# Design review: a minibinder for adenosylcobinamide kinase

## The starting design and how it sits

The starting design is a helical, 70-residue minibinder against bacterial adenosylcobinamide kinase.

Target sequence: MKRITLVTGGSRSGKSKHALELAVSYHNKAFIATAEPTDDEMRARIELHRRQRDASFFTVEEPIDLLAALKSLSENTEVVVLDCITVWLGNLFYRGKITDGTCPEIDAFLDSLEAPSCHLILVTNEVGMGVIPADAATRLFRDTAGSINQILAELAHEVILTVSGIPMKIK

Starting binder: SKDSPAVREALRIGRELLEAGDLDNALPAFVEALNSPEVGGGLTSAEKIWLYNLFEHFLDEAVEADEAAR

Predicted complex (target, then binder):
């Protein structure tokens, strides 16, 4: 079924686990991982977590160009779990790609959500920056992430908030 | 593709915190490191934000794996 589910929650809320549970009944499943491997030890940790994931998922590692990652998937893909929007935005921010509130990679991804090709399950984070001292960069990131999450929630068919491992449908 | 010495040190600290197994205190400890002169003094704000989001993501995975093992 072609639709968008947004799964959001705070640190340690169970959002990633719930997203995987939503995908369990599908046969042709893909996973887009946005975490960027920065050294050999981090790459090994990412690979270990990949092996712990249900082996039926086809995994694409893509920290930057989510539209390209979506286009790379088999045409018979029924569900995509994309984990995580917040890490993805952090990657873009770290690379200086968000300029004056504009970013081609963000625009391209959001435009593609108008007509999803399958069931997209997008994992994002509710507020995670409250413990880093506020400055202009932190405020810009927080405002950008909040704006993107609002846009995703408006585009999504359903929105699920996870709290302490308990999912709650809020849209 | 090569991270600065400060970023590599922060990543090392993050890995050690996840491996130590005290997952309830791992995020506060990592944030303390990012805000410290010794580690955070060599990091830009963009690097701190990126490292925070990355660490929180891996912490969530570690917590979920630990809970599944119970």
């Amino acid at each position: 079924m072609k639709r968008i589910t947004l799964v959001t929650g705070g640190s340690r809320s169970g959002k990633s686990k719930h997203a995987l549970e939503l995908a369990v009944s599908y046969h042709n499943k893909a996973f887009i991982a946005t975490a960027e491997p920065t050294d050999d030890e981090m790459r090994a940790r990412i690979e270990l977590h990949r092996r712990q994931r249900d082996a039926s998922f086809f995994t694409v590692e893509e920290p930057i160009d989510l539209l390209a990652a979506l286009k790379s998937l088999s045409e018979n893909t029924e569900v995509v779990v994309l984990d995580c929007i917040t890490v993805w935005l952090g990657n873009l921010f770290y690379r200086g790609k968000i300029t004056d509130g504009t970013c081609p990679e963000i625009d391209a991804f959001l435009d593609s959500l108008e007509a999803p090709s399958c069931h997209l399950i997008l994992v994002t984070n509710e507020v995670g920056m409250g413990v880093i001292p506020a400055d202009a960069a932190t405020r810009l990131f927080r405002d950008t992430a909040g704006s993107i999450n609002q846009i995703l929630a408006e585009l999504a068919h359903e929105v699920i908030l996870t709290v302490s491992g308990i999912p709650m449908k809020i849209k | 593709s090569k991270d600065s010495p400060a970023v590599r040190e922060a990543l090392r600290i993050g890995r050690e915190l996840l491996e130590a197994g005290d997952l309830d205190n791992a995020l506060p400890a990592f944030v303390e490191a990012l805000n410290s002169p010794e580690v955070g003094g060599g990091l830009t704000s963009a690097e701190k934000i990126w490292l925070y989001n990355l660490f929180e993501h891996f912490l969530d995975e570690a917590v979920e794996a630990d809970e599944a093992a119970r």

All structures here are predicted, and the changes in binding are computed from them rather than measured.

The binder's fourth helix supplies most of the interface. Near its start, I49, W50 and Y52 meet a largely nonpolar target surface that includes F93, Y94, M129, V131 and F141. Further along, binder L54 and F58 rest on target A35, while binder E56 and D60 hydrogen-bond to the target's S11–R12 loop. From helix 1, binder R15 pairs with target D39 and E41.

Each trial makes one or more swaps in the parent, the best binder so far.

## Along helix 4 and its neighbours

Trial 1. With D3Y/L11F/F58R in place, predicted binding is far weaker than the parent's. In the parent, D3 grazes target T38 and Y94, L11 lies against target T38, and F58 nestles among target A35, M42 and I46. The variant cannot be placed reliably, so no single swap can be blamed.

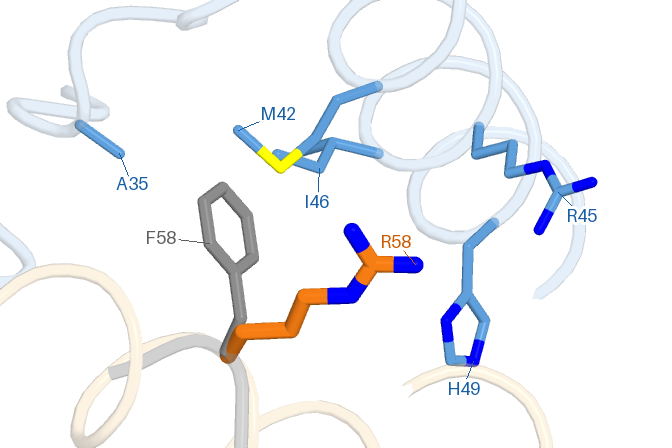
F58R beside target A35, M42 and I46, with the old side chain gray, the new one orange and target residues blue. Only one of the repeated predictions is pictured each time, with dashes for its possible hydrogen bonds; only those that persist from model to model count as bonds in the text.

Trial 2 evaluates L18V/I49S/E64Q, and the result is a looser binder in the model. The parent's L18 skims target R45, its E64 leans on target K17, and its I49 sits among target F93, M129, T138 and F141. A small polar serine would plausibly leave that hydrophobic patch uncovered, but there is no dependable structure to confirm it.

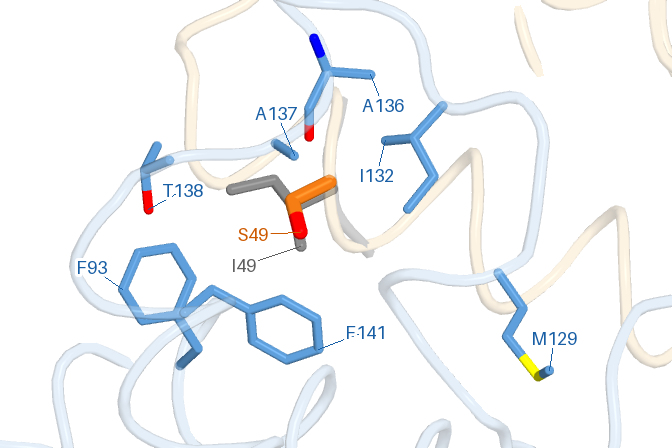
I49S among target F93, M129, T138 and F141.

Trial 3. Computationally, S45K/E47V/Y52E compares very unfavorably with the parent. The swaps replace the serine bonded to target D135, the glutamate against target Y94, and the ring covering target M129, V131 and I132. A charge on that last, nonpolar surface could be costly, though the variant's placement is uncertain.

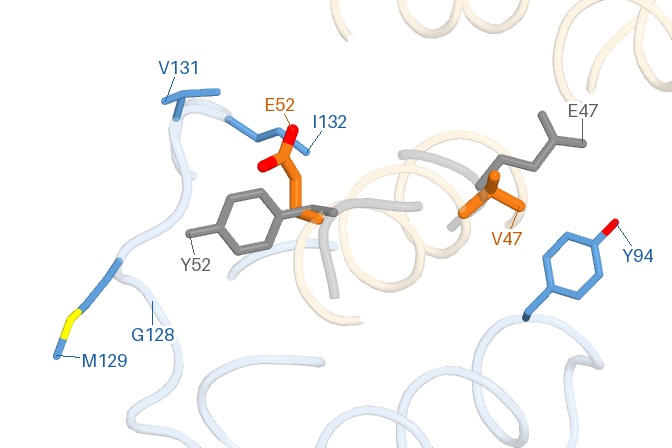
Y52E and E47V with target Y94, M129, V131 and I132.

Trial 4. Against the target, F58R/D60E/E64R makes for a much worse predicted binder. Besides replacing the binder's F58 ring, it lengthens the acid paired with target K15 and puts a positive charge by target K17. Disturbed charge pairing is a possible cause, but no trustworthy pose emerges.

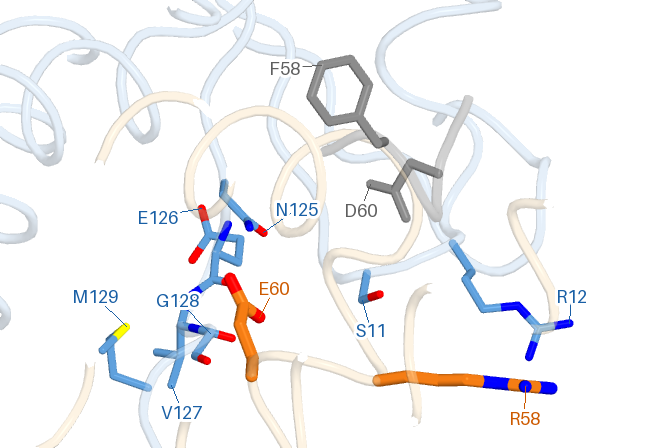
D60E and F58R, laid onto the parent's pose, with target S11, R12 and N125.

Trial 5. Relative to the parent, A46Y leaves the modelled association essentially unaltered. Tyrosine keeps alanine's contact with target F93 and reaches target A137, but binder I49 loses touch with that same F93. The larger side chain seems to trade one contact for another.

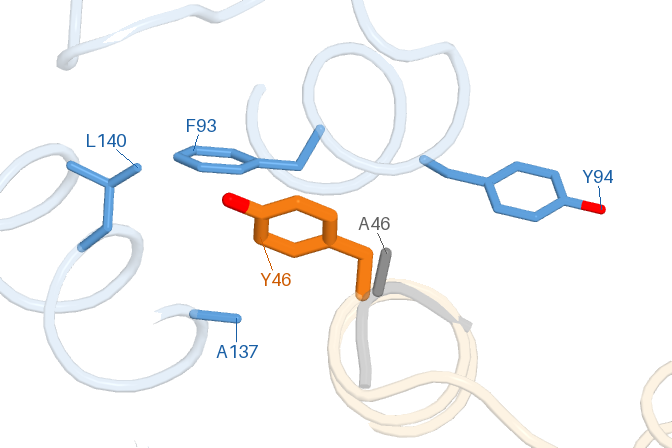
A46Y near target F93 and A137.

## Helix 2 and the N-terminal loop

Trial 6. L27R gives predicted affinity on a par with the parent's. Leucine and arginine alike only brush target S11, suggesting a peripheral position, although binder E56 loses its bond to target N125. The starting design remains the parent.

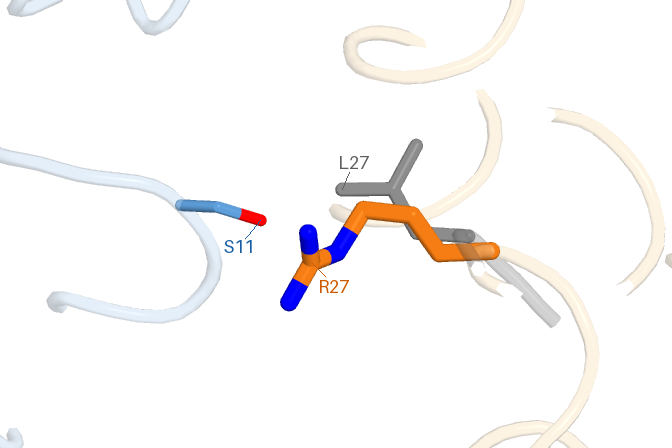
L27R near target S11.

Trial 7. With D3Y in place, binding is predicted to be stronger. Where aspartate hardly reached the target, tyrosine hydrogen-bonds to target E36 and rests on target T38. Binder W50 also gains contact with target E36. A long, neutral hydrogen-bond donor probably suits this acidic loop better than a short acid does. D3Y is carried forward.

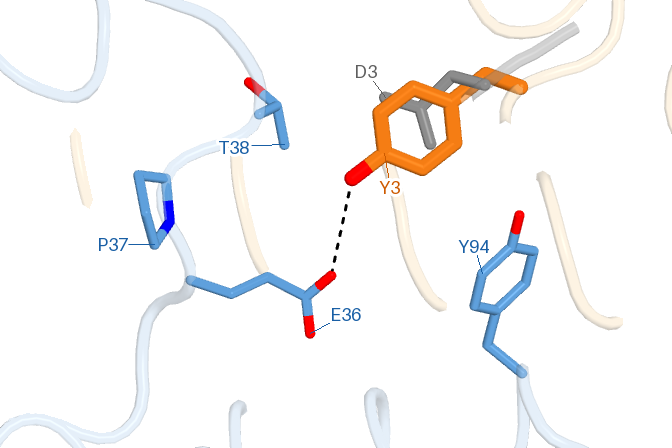
D3Y with target E36, T38 and Y94.

## Around target A35 and R12

Trial 8 tests L23F/F58R, which yields a tighter predicted binder and becomes the parent. Binder position 23 still only grazes target R12. Binder R58 gives up the ring's contact with target M42, keeps target A35 and I46, and hydrogen-bonds to the backbone of target A35 and E36.

Arginine's aliphatic stem and polar tip plausibly explain the gain, though the swap is not isolated. Its presence here shifts suspicion toward L11F in trial 1 and D60E/E64R in trial 4.

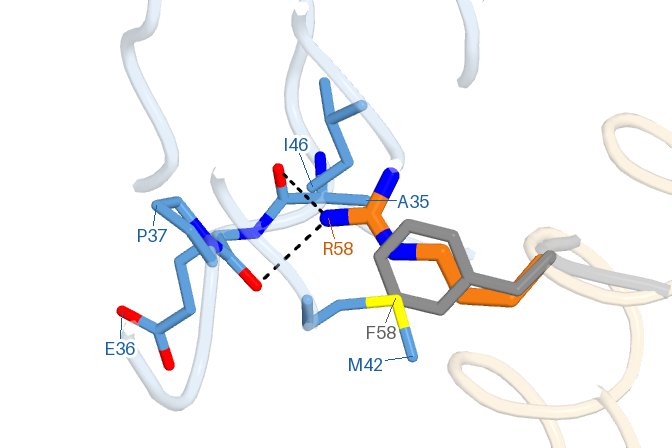
F58R with target A35, E36, M42 and I46.

Trial 9. The binder carrying D24E is computed to bind comparably to the parent, and is not kept. Aspartate's salt bridge to target R12 dwindles to a glancing contact, so that bridge appears dispensable.

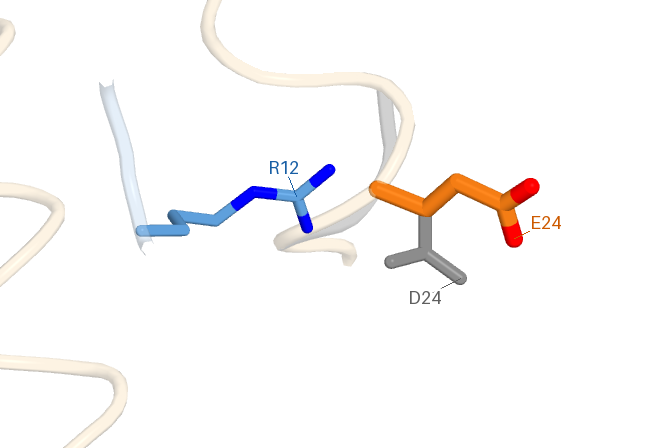
D24E beside target R12.

Trial 10. L18V/L54A makes for a far worse binder in the prediction. The parent's L18 lightly touches target M42 and R45, and its L54 covers target A35. Shortening both leucines may loosen the interface or the binder's own core; without a reliable pose, the cause stays open.

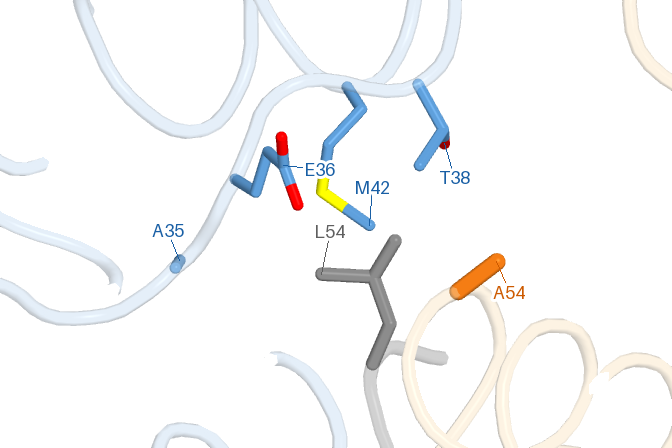
L54A near target A35, T38 and M42.

Trial 11. Relative to the parent, L27I/R58I weakens the predicted association. Binder position 27 stays marginal. Binder I58 contacts target M42 and I46, but its side chain cannot hydrogen-bond to the target backbone, consistent with arginine's polar tip being useful.

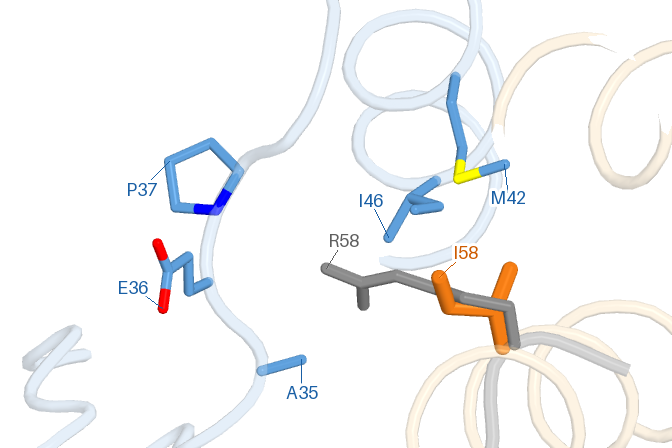
R58I with target A35, E36, M42 and I46.

## The polar end of helix 4

Trial 12. V7A/E56L/E64H brings a large loss of predicted affinity. Binder position 7 has no lasting target contact either way, and binder H64 stays against target K17 but drops the backbone bond. Leucine forfeits binder E56's hydrogen bonds to target S11 and N125, a likely contributor in so polar a site.

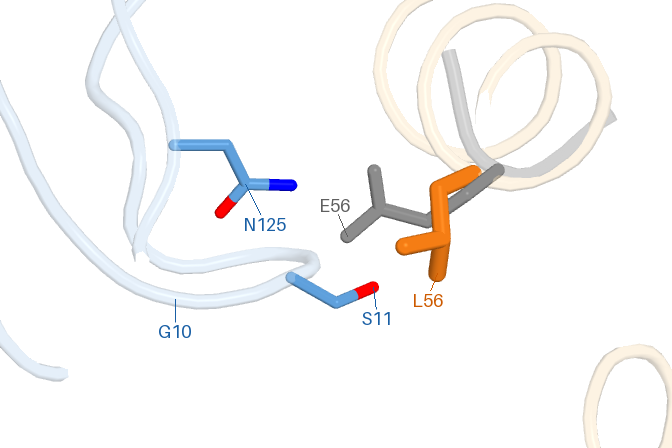
E56L with target G10, S11 and N125.

Trial 13. With K2M/L11E/E56A in place, modelled binding is weaker. Binder M2 removes a positive charge near target R95, and binder E11 adds a hydrogen bond to target T38. Both look helpful, but binder A56 loses the bonds to target S11 and N125, and binder H57 and R58 leave target A35. Those losses may outweigh the gains.

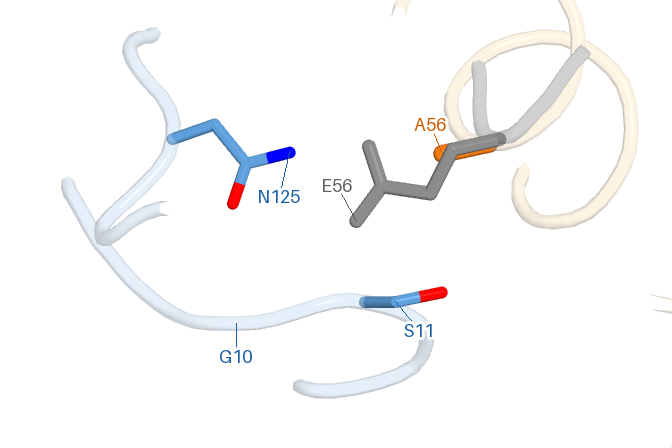
E56A with target G10, S11 and N125.

Trial 14 examines E47V/E64Y, and the expected result is a much looser binder. The binder's glutamates lay against target Y94 and K17 respectively, and the replacements cannot be located with confidence. Every trial altering either position fares worse, but always alongside other swaps.

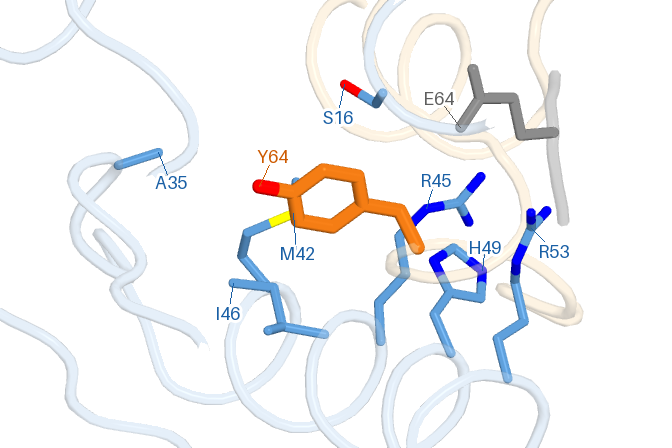
E64Y, laid onto the parent's pose, with target S16, R45 and H49.

Trial 15. Computationally, K2R/A46P/R58Y binds unfavorably compared with the parent. Binder R2 gains a salt bridge to target E36, and binder P46 still meets target F93. Binder Y58 lies on target A35, M42 and I46 without arginine's backbone bonds. That loss may matter, as may proline's constraint on the helix.

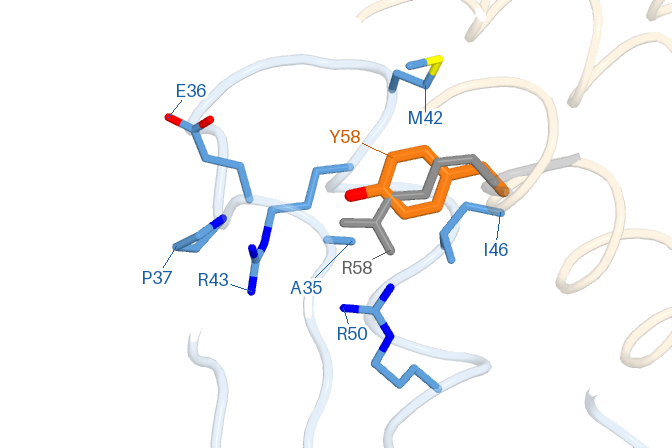
R58Y with target A35, E36, M42 and I46.

Trial 16. H57L/R58W/D60Y makes for a far poorer predicted binder. Binder L57 loses histidine's contact with target D83, and binder W58 shifts to target T38 and M42 without backbone bonds. Binder Y60 bonds to the backbone of target S16 and K17 but sacrifices the salt bridge to target K15. Added bulk seems a poor substitute for the original polar pairings.

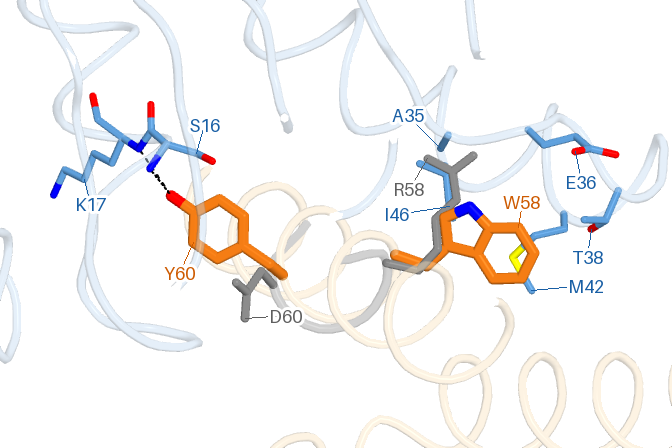
D60Y and R58W with target S16, K17, T38 and M42.

Trial 17. Relative to the parent, D24E/E32A/E56D strengthens the predicted association, and all three swaps are kept. Neither E24 nor A32 of the binder holds a target contact. The shorter binder D56 still bonds to target S11 and N125, and adds a backbone hydrogen bond and a salt bridge with target R12. That arginine also gains packing from binder L59 and a salt bridge from binder D60.

Since D24E alone was neutral, E56D is the likeliest contributor, perhaps helped by the release of target R12 from binder position 24. An indirect effect of E32A cannot be excluded.

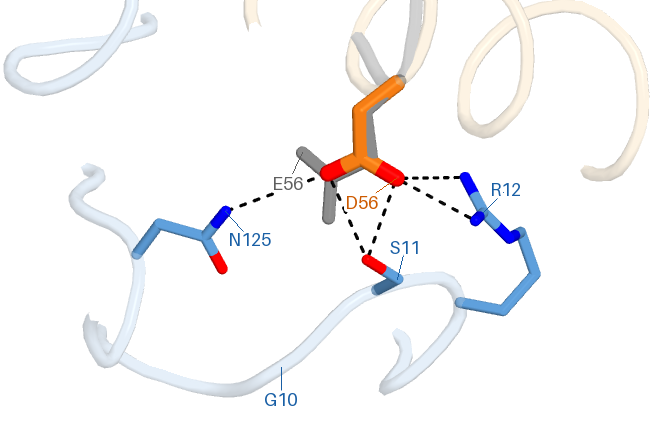
E56D with target S11, R12 and N125.

## The whole interface

The best-ranked design carries D3Y/L23F/D24E/E32A/E56D/F58R. It is predicted to bind far better than the start, with a confidently modelled interface.

Final binder: SKYSPAVREALRIGRELLEAGDFENALPAFVAALNSPEVGGGLTSAEKIWLYNLFDHRLDEAVEADEAAR

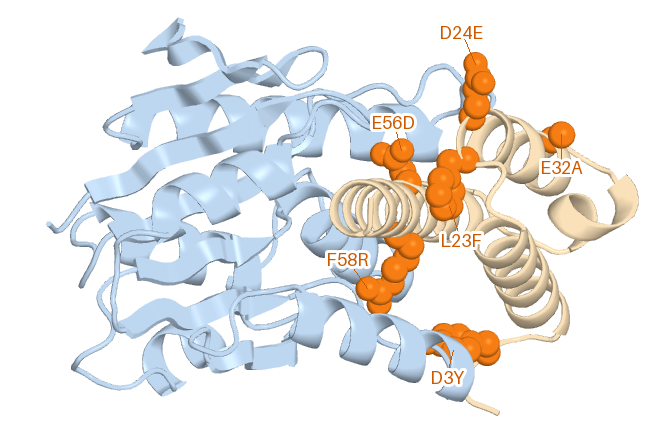
The final complex, with the target pale blue, the binder pale orange and side chains that differ from the start as orange spheres.

The predictions favor a helix that is hydrophobic at one end and acidic at the other. Large side chains at binder I49, W50 and Y52 cover the target surface around F93, Y94 and M129, with binder L54 on target A35. Acids at binder positions 56 and 60, both aspartate in the best design, engage target S11, R12, K15 and N125. Around target E36, hydrogen-bond donors that can also pack are favored: tyrosine at binder position 3 and arginine at 58.

The predictions disfavor variants that shrink binder I49 or L54, charge position 52, strip the acids from 47, 56, 60 or 64, or exchange R58 for a hydrophobic or aromatic residue. These cautions are inferred from combined swaps, and only D3Y shows a predicted gain on its own.